# Editing a nanobody against a Caldithrix abyssi nucleotidyltransferase domain-containing protein

Target sequence: MPAGYRDRIIKIIREIIPDPQLKIILYGSRARGDAHATSDFDIAIDLSEKIPARFISRIKEKLENSDIPYKVDIVDLNGISEELKQRIIREGKLW

Starting nanobody: QVQLQESGGGLVQPGGSLRLSCAASGSISSDYNAGWYRQAPGKQREPVAISASDGTTLYAEPVKGRFTISRDNAQNKVYLQMNSLKPEDTAVYYCWLLNLRTYAVSWGQGTQVTVSS

Computed backbone of the complex, before any changes:
Amino acid sequence: MPAGYRDRIIKIIREIIPDPQLKIILYGSRARGDAHATSDFDIAIDLSEKIPARFISRIKEKLENSDIPYKVDIVDLNGISEELKQRIIREGKLW
Amino acid sequence: QVQLQESGGGLVQPGGSLRLSCAASGSISSDYNAGWYRQAPGKQREPVAISASDGTTLYAEPVKGRFTISRDNAQNKVYLQMNSLKPEDTAVYYCWLLNLRTYAVSWGQGTQVTVSS
């Protein structure tokens, strides 16, 4: 079932950002391989430029209202600190 | 398969207005999201506006207050009213449609908007 949740998360994101050039990146404990069964999904998205804040907020809202039984944290790769961005680039896995 | 065709682009002076139209052909028998992207020369495509099936509209910050997305479900059309146009709005504008049951996405061929004095 982890693969099923990946696909559902991707679908929710692409309802708002259907651009095929959008990159969706898993990071954090699930990307490192040290996740627990209850660990969050830490997701970064990248459209090469900063994504409008209202689009990000809508994605978060739809994820919160979904039946996905995990917390899914979404960040815009182009809207975060450089330190966090470099960590995500280093450890992240393209979804 | 839904096919999309944009129209209404052209050359306009700064401060002017244009209304883009996106006509959808084929069967649209279920809920859909629709929106507009644009691509300026030498730049990546960027989102402009979304009309979601639940009535929600979203806008990119540079166009908020100047552009209005709307839809006419009876005619299977999506519109982008663009007011107070600036040279920075010069781009090819693409409409898109996402079928919410199948998650199939359709893209239009684009219409050129040029804002120049």

The site on the *Caldithrix abyssi* protein combined helical residues, including Lys11, Glu15, Ile16, Arg54, Phe55 and Arg58, with loop residues such as Pro18, Asp19 and Pro52. The nanobody's CDR3 lay over target Lys11, Glu15 and Pro18, its CDR2 faced Ile16, Phe55 and Arg58, and its framework covered Asp19 and Pro52.

All structures and binding effects were computed by a predictive model, not measured. Numbering is sequential along each chain, and edits always name binder residues. Each mutant was built from and compared with the current lead, initially the starting nanobody.

## Leu100Met/Tyr103Met

Both CDR3 residues rested against target Glu15, and Tyr103 also hydrogen-bonded to it and touched Lys11. Predicted affinity was far lower for this mutant. The model could not place it reliably. Methionine lacks tyrosine's hydroxyl, so a lost polar contact may have contributed, although the edits could not be separated.

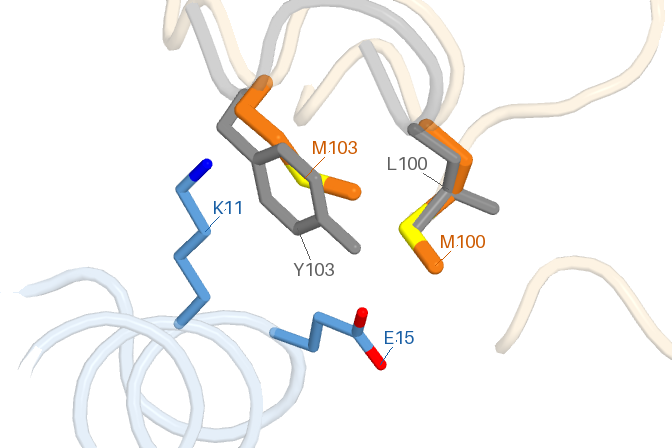
Leu100Met and Tyr103Met beside target Lys11 and Glu15, with old side chains gray, new ones orange and target residues blue. These views use one predicted model apiece and draw its polar contacts as dashes; the description keeps to bonds found in a majority of the models.

## Leu58Ala/Tyr103Gly

Binder Leu58 lay against target Arg54, Phe55 and Arg58, while Tyr103 bridged target Lys11 and Glu15. The pair gave much lower predicted affinity, and no dependable binding arrangement emerged. Shortening both side chains probably removed contact from separate parts of the site at once.

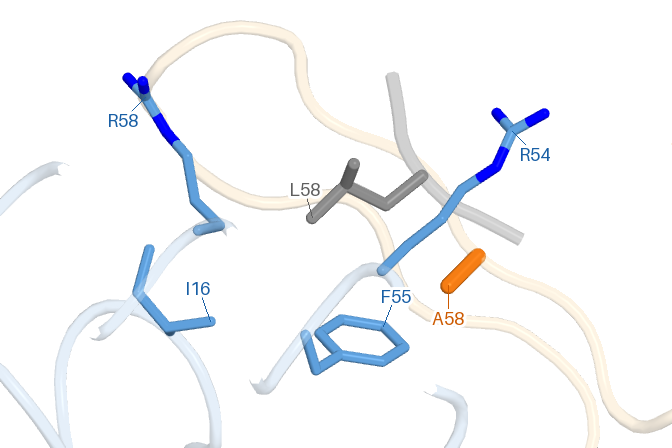
Leu58Ala near target Ile16, Arg54, Phe55 and Arg58.

## Ala52Leu/Tyr59Met

In CDR2, Ala52 made no consistent target contact, and Tyr59 only grazed target Pro52 and Phe55. Predicted affinity was higher, and this mutant became the current lead. Binder Leu52 now reached target Ile16 and Arg58, whereas Met59 merely brushed Phe55. Added nonpolar contact from leucine was a plausible cause, though neither edit was tested alone.

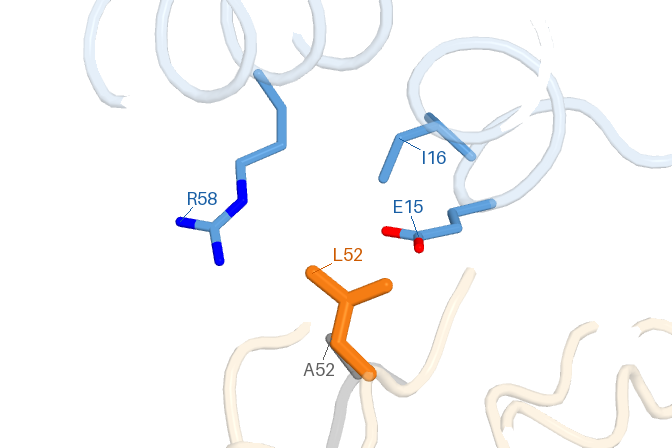
Ala52Leu near target Glu15, Ile16 and Arg58.

## Asp54Asn/Leu58Phe

Binder Asp54 formed a salt bridge with target Arg58, and binder Leu58 touched that arginine and Phe55. These edits left predicted affinity far lower, with the docking uncertain. Asparagine removed the charge needed for the salt bridge, and the rigid phenylalanine ring may have fitted poorly.

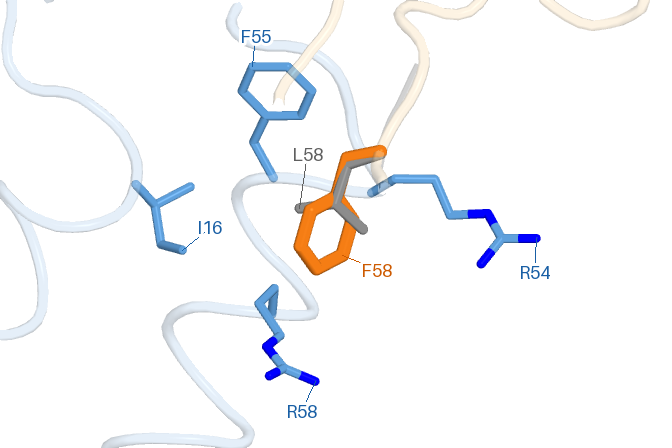
Leu58Phe beside target Ile16, Arg54, Phe55 and Arg58.

## Leu52Phe/Leu100Val/Tyr103Trp/Val105Ile

Binder Leu52 contacted target Ile16 and Arg58. In CDR3, Leu100 met target Glu15, Tyr103 met Lys11 and Glu15, and Val105 met Pro18. Much lower predicted affinity followed.

Phe52, Trp103 and Ile105 kept their partners, but Val100 scarcely reached Glu15. The hydrogen bond from position 103 disappeared, as did the salt bridge from binder Asp54. New contacts to target Ser48 and Arg54 apparently did not compensate.

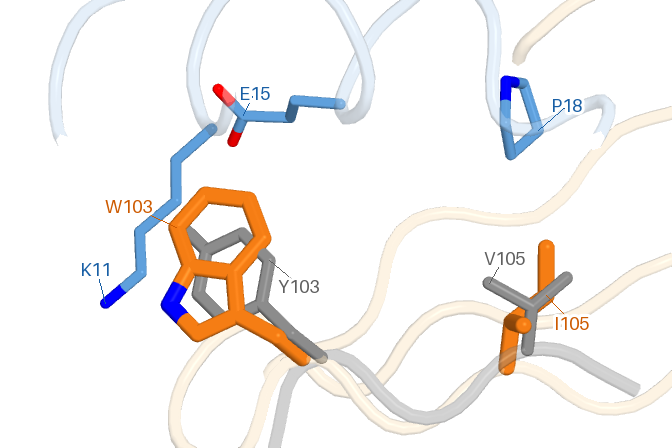
Tyr103Trp and Val105Ile with target Lys11, Glu15 and Pro18.

## Ile50Pro/Leu100Ser

Binder Ile50 sat against target Ile16 and Phe55, and Leu100 against target Glu15. The mutant's predicted affinity was far lower, and its position on the target was unresolved. Proline may have distorted the binder's strand at a hydrophobic contact, while serine offered little of leucine's nonpolar surface.

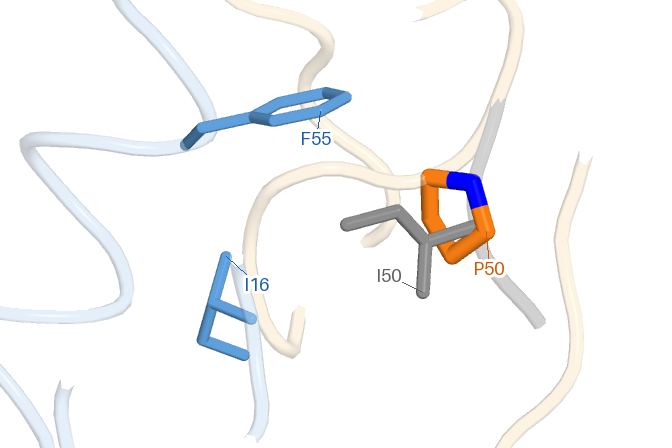
Ile50Pro beside target Ile16 and Phe55.

## Trp96Tyr/Leu98Trp/Leu100Asn/Tyr103Met

Binder Trp96 touched target Pro18. The other three residues surrounded target Glu15, with Tyr103 also reaching Lys11. Predicted affinity came out much lower, and no credible complex was found. Reshaping so much of CDR3 probably spoiled its fit, but no single edit could be blamed.

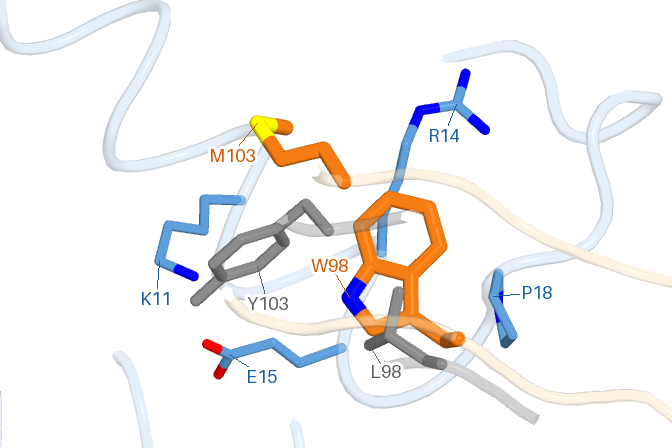
Leu98Trp and Tyr103Met near target Lys11, Arg14, Glu15 and Pro18.

## Ile50Val/Leu52Phe/Asp54Pro/Thr56Ser

These CDR2 positions faced both target helices. Ile50 touched target Ile16 and Phe55, Leu52 touched Ile16 and Arg58, Asp54 paired with Arg58, and Thr56 skimmed it. The result was far lower predicted affinity, without a trustworthy pose. Proline removed a charge and restricted the loop backbone, which may have compounded the altered hydrophobic fit.

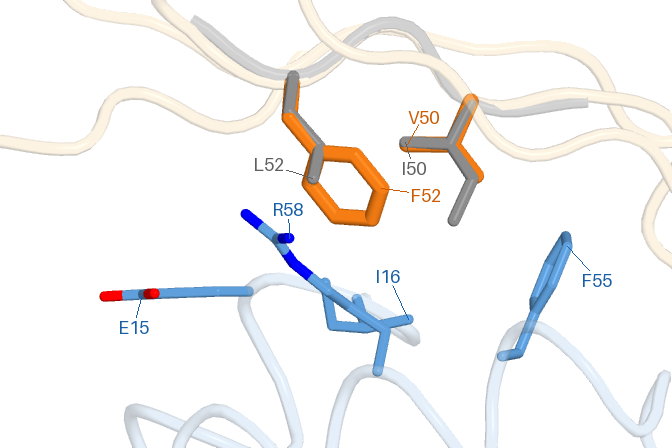
Ile50Val and Leu52Phe near target Glu15, Ile16, Phe55 and Arg58.

## Asn33His/Thr56Asp/Met59Ile/Leu98Lys

Binder Asn33 hydrogen-bonded to the backbone of target Glu15, a residue that Leu98 also touched. Thr56 and Met59 had marginal contacts with target Arg58 and Phe55, respectively. Predicted affinity was much lower.

The nanobody docked differently, with His33 bonding to target Asn65 and Lys98 to the backbone of target Leu63, Glu64, Ser66 and Ile68. Asp56 and Ile59 found no stable partners. The shift suggested that the original fit around Glu15 had been disrupted.

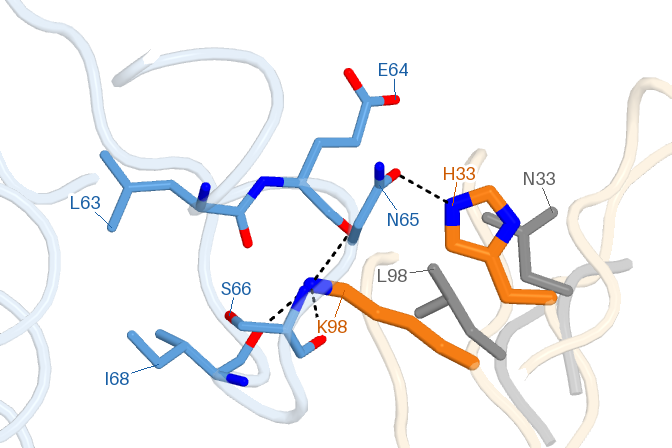
Leu98Lys and Asn33His with target Leu63, Glu64, Asn65, Ser66 and Ile68.

## Thr56Gly/Leu98Ile

Binder Thr56 lay at the fringe of target Arg58, and Leu98 rested on target Glu15. With higher predicted affinity, this mutant replaced the current lead.

Ile98 retained the Glu15 contact, and Gly56 had no steady partner. Binder Leu58 gained contact with target Ile16, while Leu52 drew back from Ile16 and Arg58. Glycine may have let CDR2 settle differently, but these contacts did not clearly explain the gain.

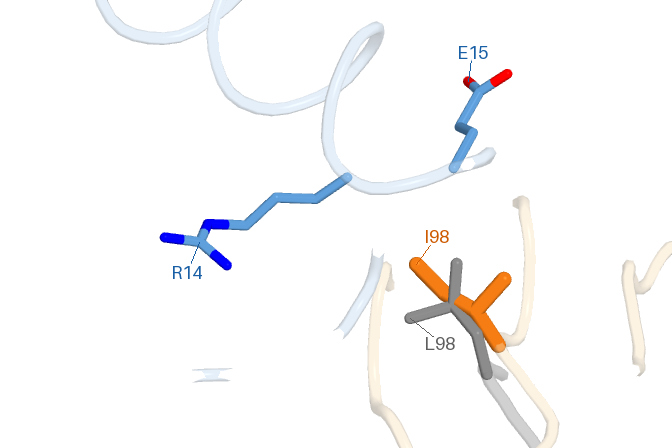
Leu98Ile beside target Arg14 and Glu15.

## Ile50Tyr/Ile98Tyr

Binder Ile50 covered target Ile16 and Phe55, and Ile98 touched target Glu15. Introducing the tyrosines gave far lower predicted affinity. In a changed pose, Tyr50 met target Pro18 and hydrogen-bonded to Asp19, while Tyr98 bonded to target Arg14. The rings were perhaps too bulky for the original arrangement.

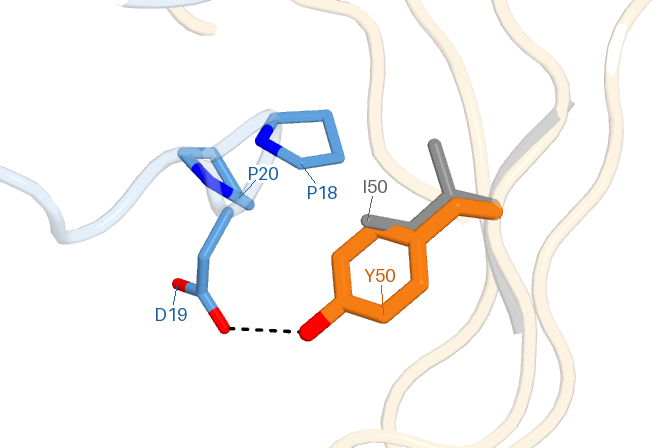
Ile50Tyr with target Pro18, Asp19 and Pro20.

## Leu52Val/Leu58Gly

Binder Leu52 now only skirted target Ile16 and Arg58, whereas Leu58 contacted both, along with Phe55. Predicted affinity proved much lower, and the model settled on no reliable placement. Glycine left no side chain to cover this patch, a likely cost that the shorter valine could not offset.

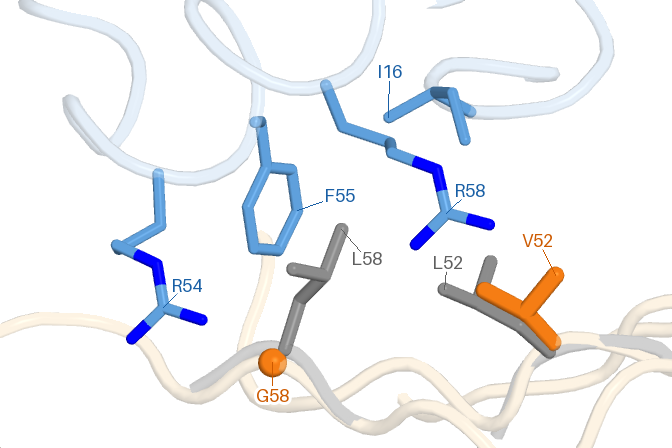
Leu58Gly and Leu52Val near target Ile16, Arg54, Phe55 and Arg58.

## Trp96Phe/Leu100Val

Binder Trp96 lay against target Pro18, and Leu100 against target Glu15. Far lower predicted affinity resulted. Both replacements kept those partners, while binder Leu52 regained target Arg58 and binder Leu58 lost target Ile16. Smaller side chains may have buried less surface, but the contacts did not account for so large a change.

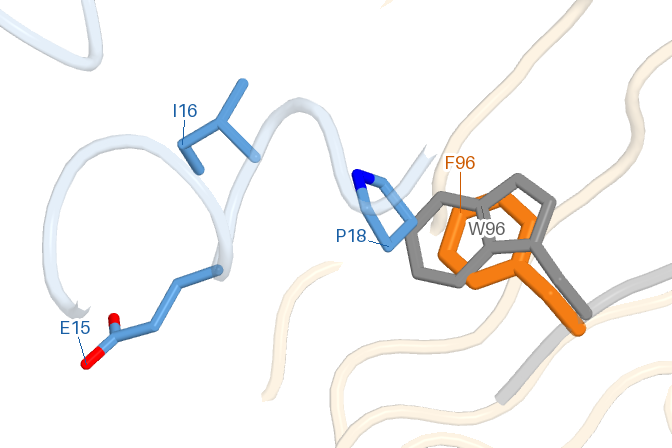
Trp96Phe near target Glu15, Ile16 and Pro18.

## Ile50Thr/Leu100Phe

Binder Ile50 adjoined target Ile16 and Phe55, and Leu100 adjoined target Glu15. This combination had much lower predicted affinity and could not be docked with confidence. Threonine's hydroxyl was probably ill suited to the hydrophobic patch, although phenylalanine might also have disturbed CDR3.

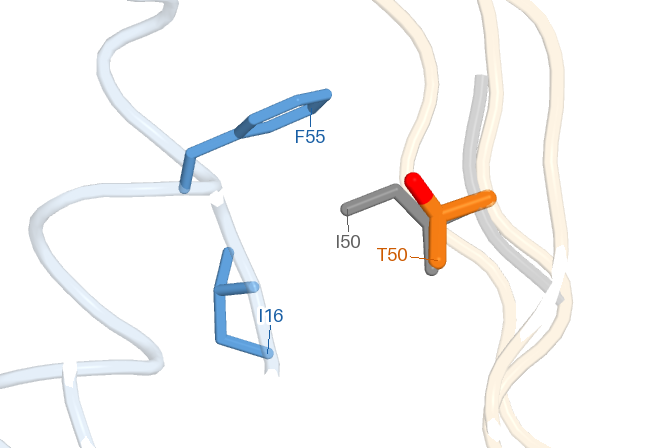
Ile50Thr beside target Ile16 and Phe55.

## Asp31Ile/Leu58Asp/Asn99Asp/Tyr103Asp

Binder Asp31 and Asn99 had no consistent target contacts. Leu58 touched target Ile16, Phe55 and Arg58, and Tyr103 touched target Lys11 and hydrogen-bonded to Glu15. Predicted affinity was higher, making this mutant the current lead.

Binder Asp58 lay against target Arg54, Phe55 and Arg58 and formed a salt bridge with the last. Binder Asp54 switched from that arginine to target Lys62. Asp103 paired with target Lys11, despite sitting near the like-charged Glu15. Binder Tyr32 gained contact with Glu15 as Leu100 lost it, and Leu52 returned to target Arg58. Ile31 and Asp99 remained without partners.

Charge pairing plausibly explained why aspartate succeeded where neutral replacements at positions 58 and 103 had not, though no edit was isolated.

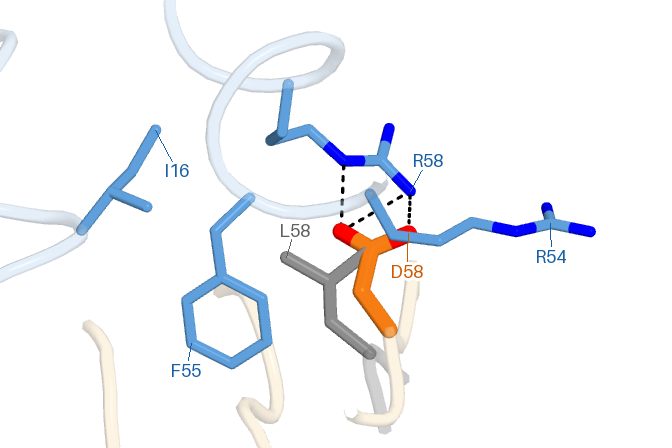
Leu58Asp with target Ile16, Arg54, Phe55 and Arg58.

## Ile50Arg/Leu52Ile

Binder Ile50 still touched target Ile16 and Phe55, and Leu52 touched target Arg58. Predicted affinity was far lower. The nanobody adopted another pose, in which Arg50 formed salt bridges with target Asp19 and Glu49 and contacted Gln21 and Leu47, while Ile52 grazed Glu49. A long, charged side chain probably could not be accommodated at the hydrophobic patch.

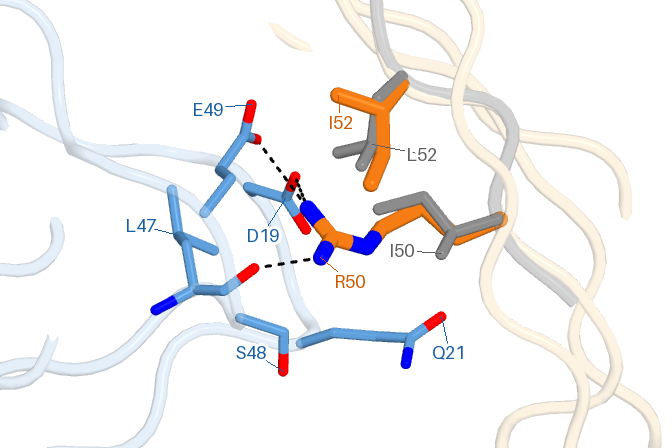
Ile50Arg and Leu52Ile with target Asp19, Gln21, Leu47, Ser48 and Glu49.

## The resulting design

The best design carried Ala52Leu/Tyr59Met, Thr56Gly/Leu98Ile and Asp31Ile/Leu58Asp/Asn99Asp/Tyr103Asp. Its predicted affinity was far higher than that of the starting nanobody, and its interface was modelled with confidence.

Final sequence: QVQLQESGGGLVQPGGSLRLSCAASGSISSIYNAGWYRQAPGKQREPVAISLSDGGTDMAEPVKGRFTISRDNAQNKVYLQMNSLKPEDTAVYYCWLIDLRTDAVSWGQGTQVTVSS

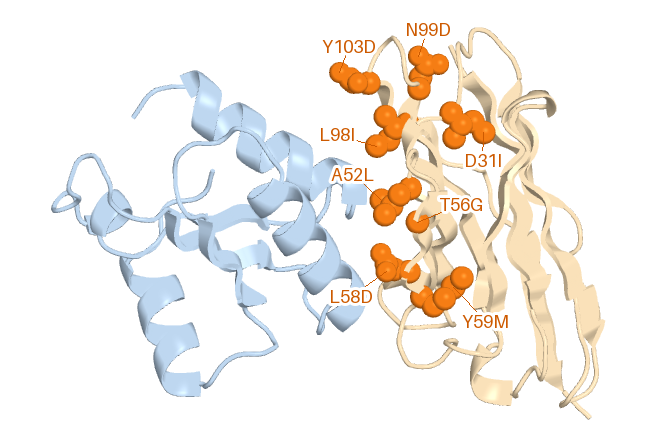
The final complex, with the target pale blue, the binder pale orange and side chains that differ from the start as orange spheres.

## What this target wants from a binder

The predictions favored a hydrophobic center flanked by acidic residues. Binder Ile50 covered target Ile16 and Phe55, with Leu52 nearby against target Arg58. Aspartates at binder positions 54, 58 and 103 complemented target Lys62, Arg58 and Lys11, respectively.

The favored design also kept nonpolar cover for the target's prolines: binder Trp96, Val105 and Trp107 over Pro18, and Pro47 and Ala60 over Pro52. Binder Arg45 paired with target Asp19. Around target Glu15, Asn33 supplied a hydrogen bond to the backbone, while Tyr32 and the aliphatic Ile98 supplied close contact.

The predictions disfavored mutants that replaced Ile50 or Trp96, removed the charge of Asp54, truncated position 58 to alanine or glycine, or put an aromatic residue or lysine at position 98. Every mutant replacing Leu100 also fared poorly, even though that leucine eventually lost its target contact. Because edits always came in groups, these preferences were inferences from combinations rather than effects established for single residues.